The target is a DUF2147 domain-containing protein from Brumimicrobium.

Target sequence: MMSFFTFSQSIEGVWETYDDDSGELKSEVKIYIKNGKLYGKIIELHNLDVPLKDALCYLCTDYRKDKHVIGMEIITGLKKSGNDWKADDALLDPNNGKLYDATFWLINDDKLAVRGYVGWFFRTQYWVRK

Starting minibinder sequence: DELEALIEEFRRTQDLTREQARAFAREFMRVARREYGVGDPAATREVYRREFSFGNIRDLRKPQ

Modelled complex:
Amino acid sequence: MMSFFTFSQSIEGVWETYDDDSGELKSEVKIYIKNGKLYGKIIELHNLDVPLKDALCYLCTDYRKDKHVIGMEIITGLKKSGNDWKADDALLDPNNGKLYDATFWLINDDKLAVRGYVGWFFRTQYWVRK
Amino acid sequence: DELEALIEEFRRTQDLTREQARAFAREFMRVARREYGVGDPAATREVYRREFSFGNIRDLRKPQ
Repeated sequence: MMSFFTFSQSIEGVWETYDDDSGELKSEVKIYIKNGKLYGKIIELHNLDVPLKDALCYLCTDYRKDKHVIGMEIITGLKKSGNDWKADDALLDPNNGKLYDATFWLINDDKLAVRGYVGWFFRTQYWVRK
Repeated sequence: DELEALIEEFRRTQDLTREQARAFAREFMRVARREYGVGDPAATREVYRREFSFGNIRDLRKPQ
């Protein structure tokens, strides 16, 4: 019996992020599922104002403080809830070292919605599959 | 004006109605005051553009 592959519906993979103003590619984030939870780490940085050796999370306040942004886990332990993945304090912004409550969902096979919250305010970004 | 620019940015980037974007601007100005110490719409817009960037790495400046 031949099984169908449903790769196009998986949230896992490498996702590209782009600057809203310049349109430049800024990073690549590898998203993966481990023990039923969603994780993600930055695997590449592009078009930085500083050398890669200086691309550290200076403003982080936990175990990530002063660590290289390349390889850093910025998406931590989101739980599946219907078609969404959610968790509190699960999305790190390395620019300011702050953690946000997060909701992730696929718009389509190649477009991921990434939403961070402060109170009821939120910002949604759309990442593109590599 | 600067407030209208902030409202328009939320409307466009978050796919909101103008009424919703105005409410967003009000709430985010409150967040910006509380979390970042800024009180005017132009400074608030800069906080929004630079800080809520998740994966979009721009400024990784060493603190003084």

Every structure and outcome described here is a model's prediction, and none comes from an experiment.

The first mutant carries F10Y and R61W, and its binding is expected to decrease relative to the starting design. Binder position 10 rests against target F121 with either ring, while position 61 only grazes target Y58, even as tryptophan. Binder N56 gains a hydrogen bond to target D19, so the contacts do not explain the decline. The starting design remains the incumbent, the best so far.

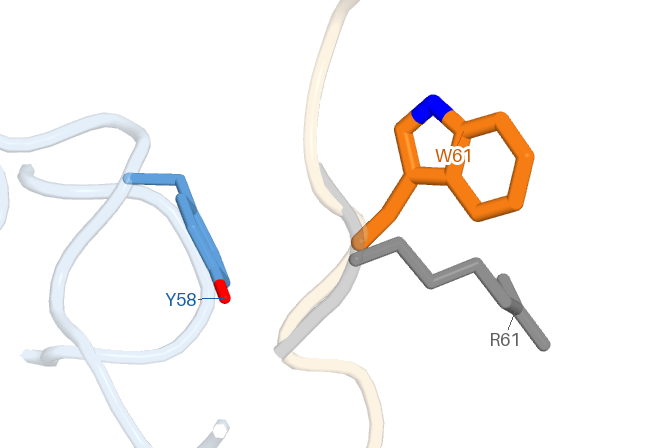
R61W beside target Y58, with the old side chain in gray, the new one in orange and the target in blue. These views use one predicted model apiece and draw its polar contacts as dashes; the discussion ignores those that don't recur across predictions.

For predicted binding, E27W with Y48W is detrimental. In the binder's second helix, W27 still touches target W120 but loses the glutamate's hydrogen bond to it and its contact with target F121. In the third helix, W48 keeps target R123 but also loses F121. The bulkier rings may fit this aromatic patch poorly.

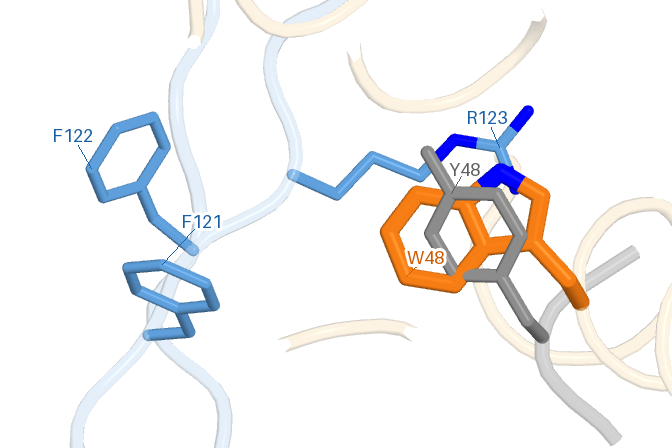
Y48W with target F121, F122 and R123.

The D40N and E51R mutant is predicted to bind more tightly than the incumbent. Binder loop position 40 makes no lasting target contact in either form. In the third helix, E51 hydrogen-bonds to target N96 but sits near the negative D93; R51 instead lies against target K98, Y100 and V118 and hydrogen-bonds to Y100. Relief from acid-acid repulsion plausibly helps, although the arginine meets a like charge in K98. Both substitutions are carried forward.

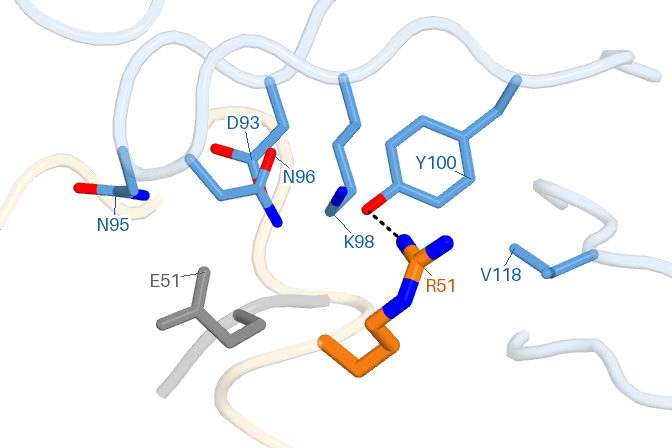
E51R among target D93, N96, K98, Y100 and V118.

Y48E and R58E together are expected to make a far poorer binder. In the incumbent, Y48 lies against target F122 and R123 and hydrogen-bonds to the F122 backbone, while binder loop residue R58 forms a salt bridge with target D19. The mutant cannot be placed reliably, but losing a ring and bringing an acid toward D19 could both be costly.

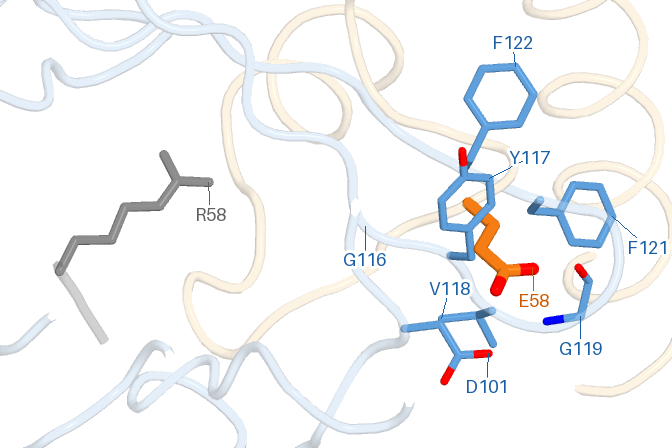
R58E, laid onto the earlier design's pose, with target Y117, V118, F121 and F122.

The predicted verdict on F54S with I57Q is greatly reduced binding. In the binder's loop, F54 nestles against target L91, Y100, G116 and Q125, and I57 against target I42, L45 and P94. No dependable complex emerges for the mutant; polar side chains presumably cover these largely hydrophobic surfaces badly.

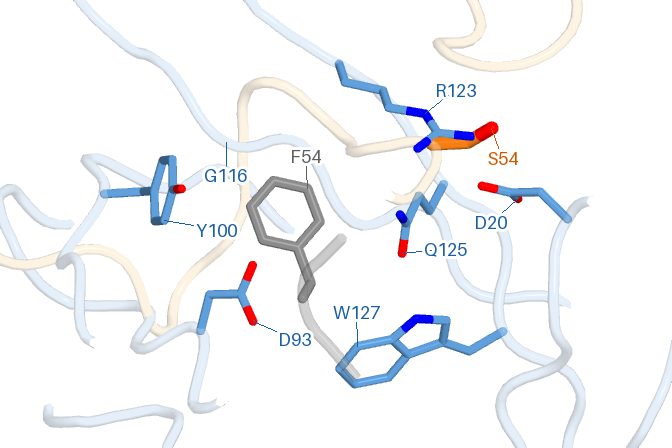
F54S, laid onto the earlier design's pose, with target D93, Y100, G116 and Q125.

With A25V and D59Y, binding is expected to increase. Binder position 25, in the second helix, has no persistent target contact before or after. In the loop, Y59 keeps the backbone hydrogen bond to target N95 and adds packing against it, a possible source of the gain, even as binder R49 loses its hold on target R123. This mutant becomes the incumbent.

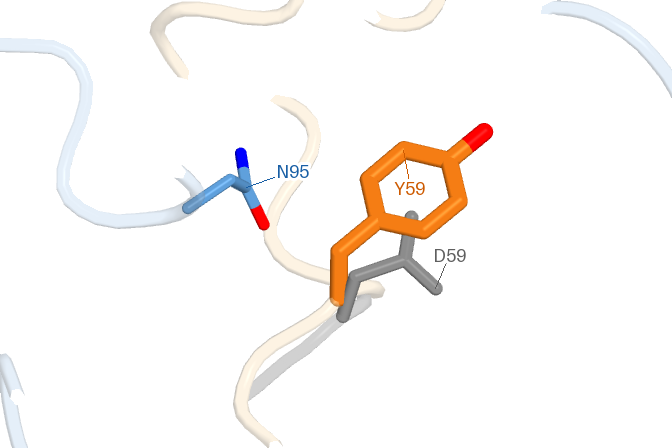
D59Y beside target N95.

E27W with S53Q is strongly detrimental to modelled binding. The incumbent's E27 touches target W120 and F121, while its loop residue S53 lies against target N95 and makes backbone hydrogen bonds to D93 and Q125. Glutamine might crowd this closely held loop, but the mutant's placement is uncertain and W27 may share the blame.

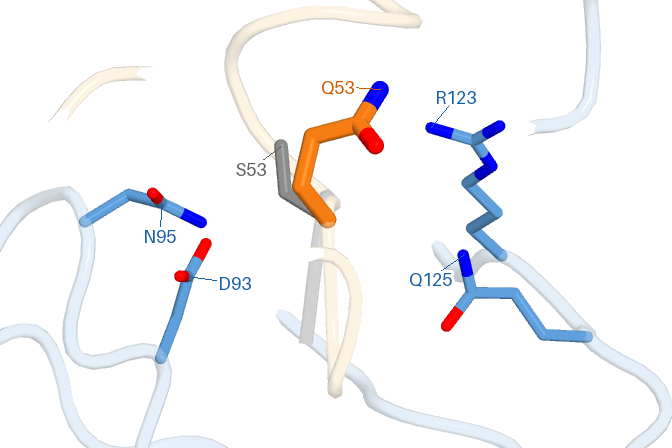
S53Q with target D93, N95, R123 and Q125.

The F28E and F52L mutant is predicted to bind far less tightly than the incumbent. Binder F28, in the second helix, and F52, in the loop, both touch target F121, and F52 also reaches target Y100, V118, F122 and R123. The model finds no convincing arrangement, perhaps because a charge and a smaller side chain cannot replace two rings in this cluster.

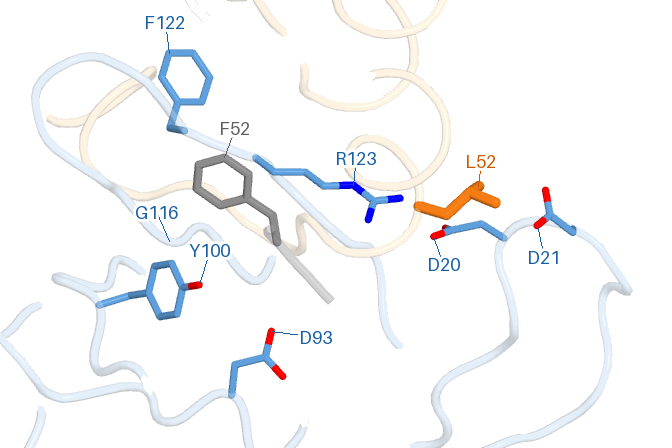
F52L, laid onto the earlier design's pose, with target Y100, G116, F122 and R123.

A23G and E27L, both in the binder's second helix, leave predicted binding on par with the incumbent's. Position 23 only brushes the target either way, and L27 keeps target F121 while losing W120. Elsewhere, gains such as a salt bridge from binder R61 to target D49 may offset losses, including some contact between binder Q14 and target T124. Glutamate thus seems dispensable at 27, but neither substitution is kept.

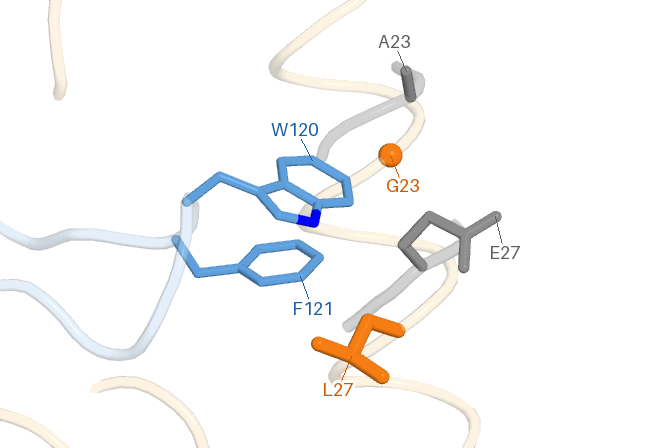
E27L and A23G with target W120 and F121.

For Q14T with Y59L, the computed verdict is reduced binding. In the binder's first helix, Q14 hydrogen-bonds to both the backbone and side chain of target T124; T14 simply touches target F122. Binder F52 also loses its backbone hydrogen bond to target R123. These losses apparently outweigh new contacts from binder E9 and T13, and from binder L59 to target A55, V69 and P94.

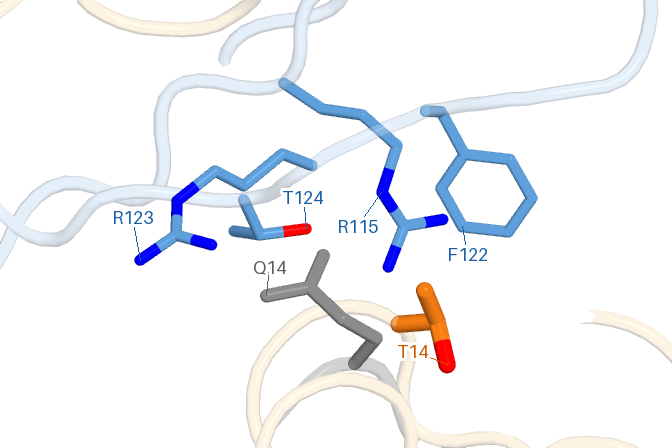
Q14T with target R115, F122, R123 and T124.

Once F52Y and K62M are introduced, binding is expected to fall steeply. The incumbent's F52 is surrounded by target residues including Y100, V118 and F121, whereas its K62, near the chain's end, leans on target Y58. An added hydroxyl may be hard to accommodate at 52, though there is no trustworthy mutant structure and the two effects cannot be separated.

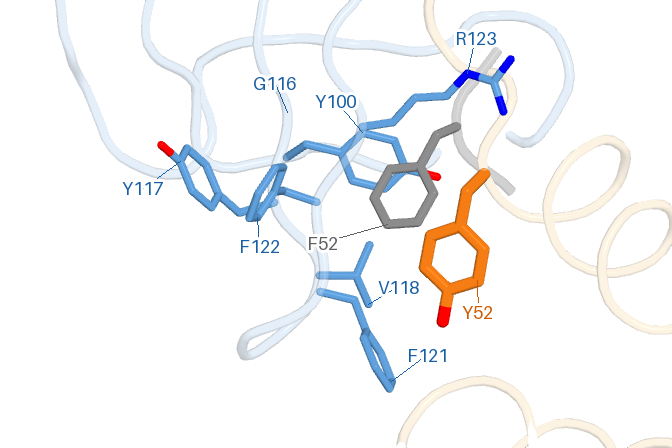
F52Y among target Y100, V118, F121, F122 and R123.

Q14P with R51Y is predicted to be highly detrimental. Proline cannot reproduce the side-chain hydrogen bonds from binder Q14 to target T124, and it tends to disrupt helices. Tyrosine may also fit poorly where binder R51 meets target K98, Y100 and V118. With the binding mode unresolved, both ideas remain conjecture.

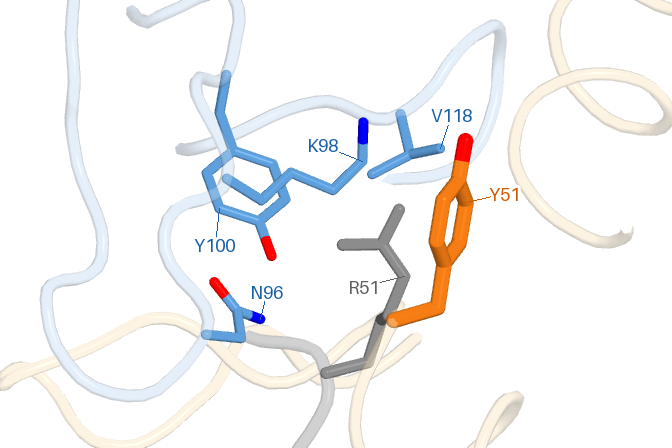
R51Y with target N96, K98, Y100 and V118.

Q14M and L16Y are expected to give a much poorer binder than the incumbent. M14 gives up the hydrogen bonds to target T124 and settles on target F122, as does Y16 in the adjoining binder loop, where leucine made only glancing contact. Binder F24 meanwhile loses F122. Rearranged hydrophobic packing appears to be a poor exchange for those polar bonds.

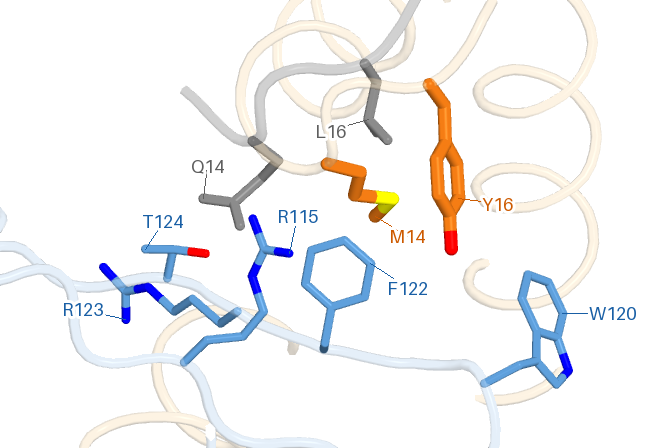
Q14M and L16Y with target W120, F122, R123 and T124.

The modelled verdict on Q14P, Y48F and I57V is sharply reduced binding. Besides introducing proline again, this mutant removes the binder Y48 hydroxyl that bonds to the backbone of target F122, and shortens the side chain facing target I42, L45 and P94. Its position on the target is unclear, and any of these changes could be responsible.

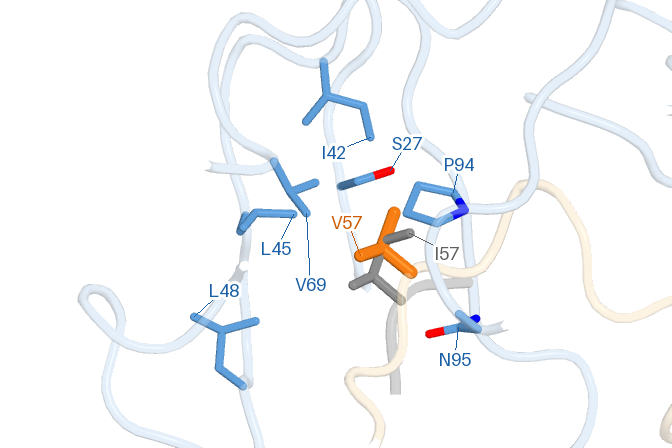
I57V with target I42, L45, V69 and P94.

With Q14N, T44V and R51N, binding is expected to rise above the incumbent's. Binder N14 preserves both hydrogen bonds to target T124, touches F122 and adds a backbone bond to target R115, while binder T13 gains one to target Y126. The shorter amide seems to suit this site. In the third helix, position 44 still has no stable target contact, and N51 gives up packing but keeps its backbone bond to target Y100 without putting a positive charge near K98. The credit cannot be divided, and all three are carried forward.

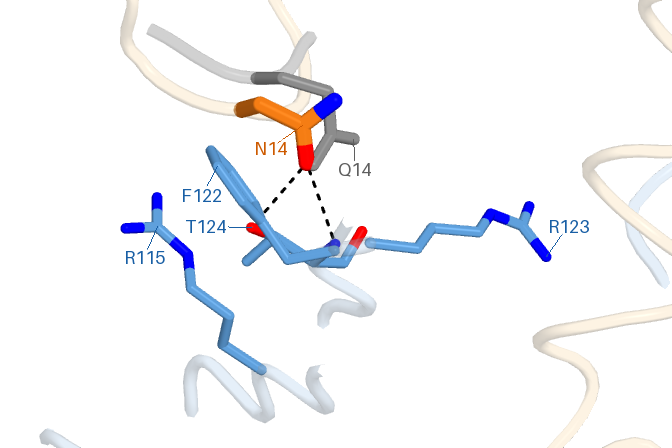
Q14N with target R115, F122, R123 and T124.

R49L with F54H is detrimental to predicted binding. In the binder's third helix, L49 keeps contact with target R123 but loses D20 and the salt bridge to D21, which binder R45 takes up. Binder H54 gains a hydrogen bond to the backbone of target R123 but loses packing on target Y100 and a backbone bond to D93. The more polar ring may suit this pocket less well, and the incumbent stands.

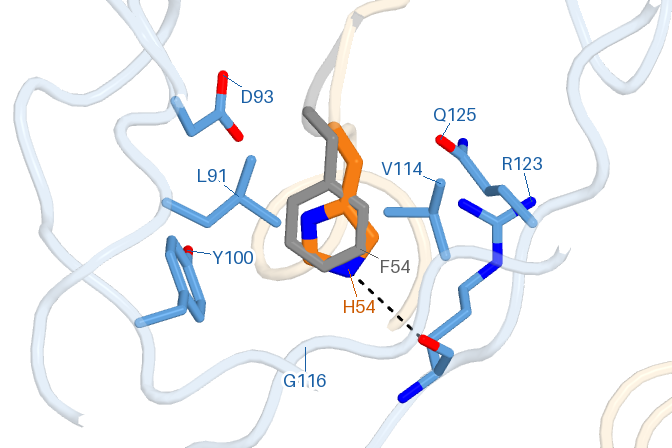
F54H among target L91, D93, Y100, G116, R123 and Q125.

The best design overall carries Q14N, A25V, D40N, T44V, E51N and D59Y, and is predicted to bind far better than the starting design.

Final sequence: DELEALIEEFRRTNDLTREQARAFVREFMRVARREYGVGNPAAVREVYRRNFSFGNIRYLRKPQ

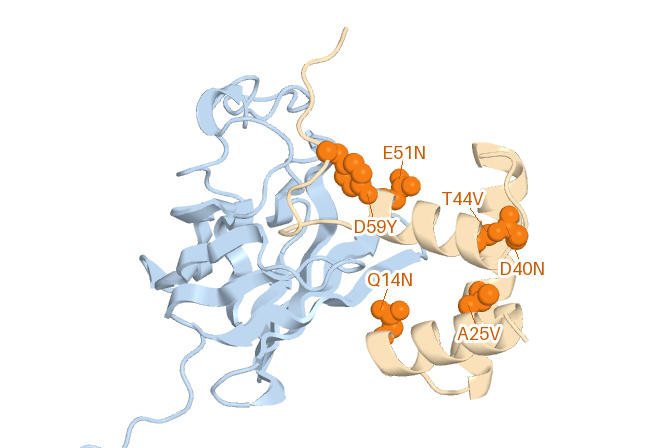
The whole final complex, with the target pale blue, the binder pale orange and side chains that differ from the start as orange spheres.

Against this target, the predictions favor a binder loop with hydrophobic anchors: F52 among target Y100, V118, F121 and F122, F54 against target L91 and Y100, and I57 against target I42, L45 and P94. The loop's backbone hydrogen-bonds to target D93 and N95, with a small serine at binder position 53 and tyrosine at 59. From the binder's helices, F24, F28 and Y48 cover target F121 and F122.

Around that core, the predictions favor an amide at binder position 14 to bond with target T124, a small neutral side chain at 51, and arginines at 49 and 58 facing target D19 and D21. They disfavor polar or smaller replacements for the anchors, tryptophan at 27 or 48, acids at 51 or 58, and loss of the amide at 14. Because every mutant combines substitutions, each of these preferences is an inference.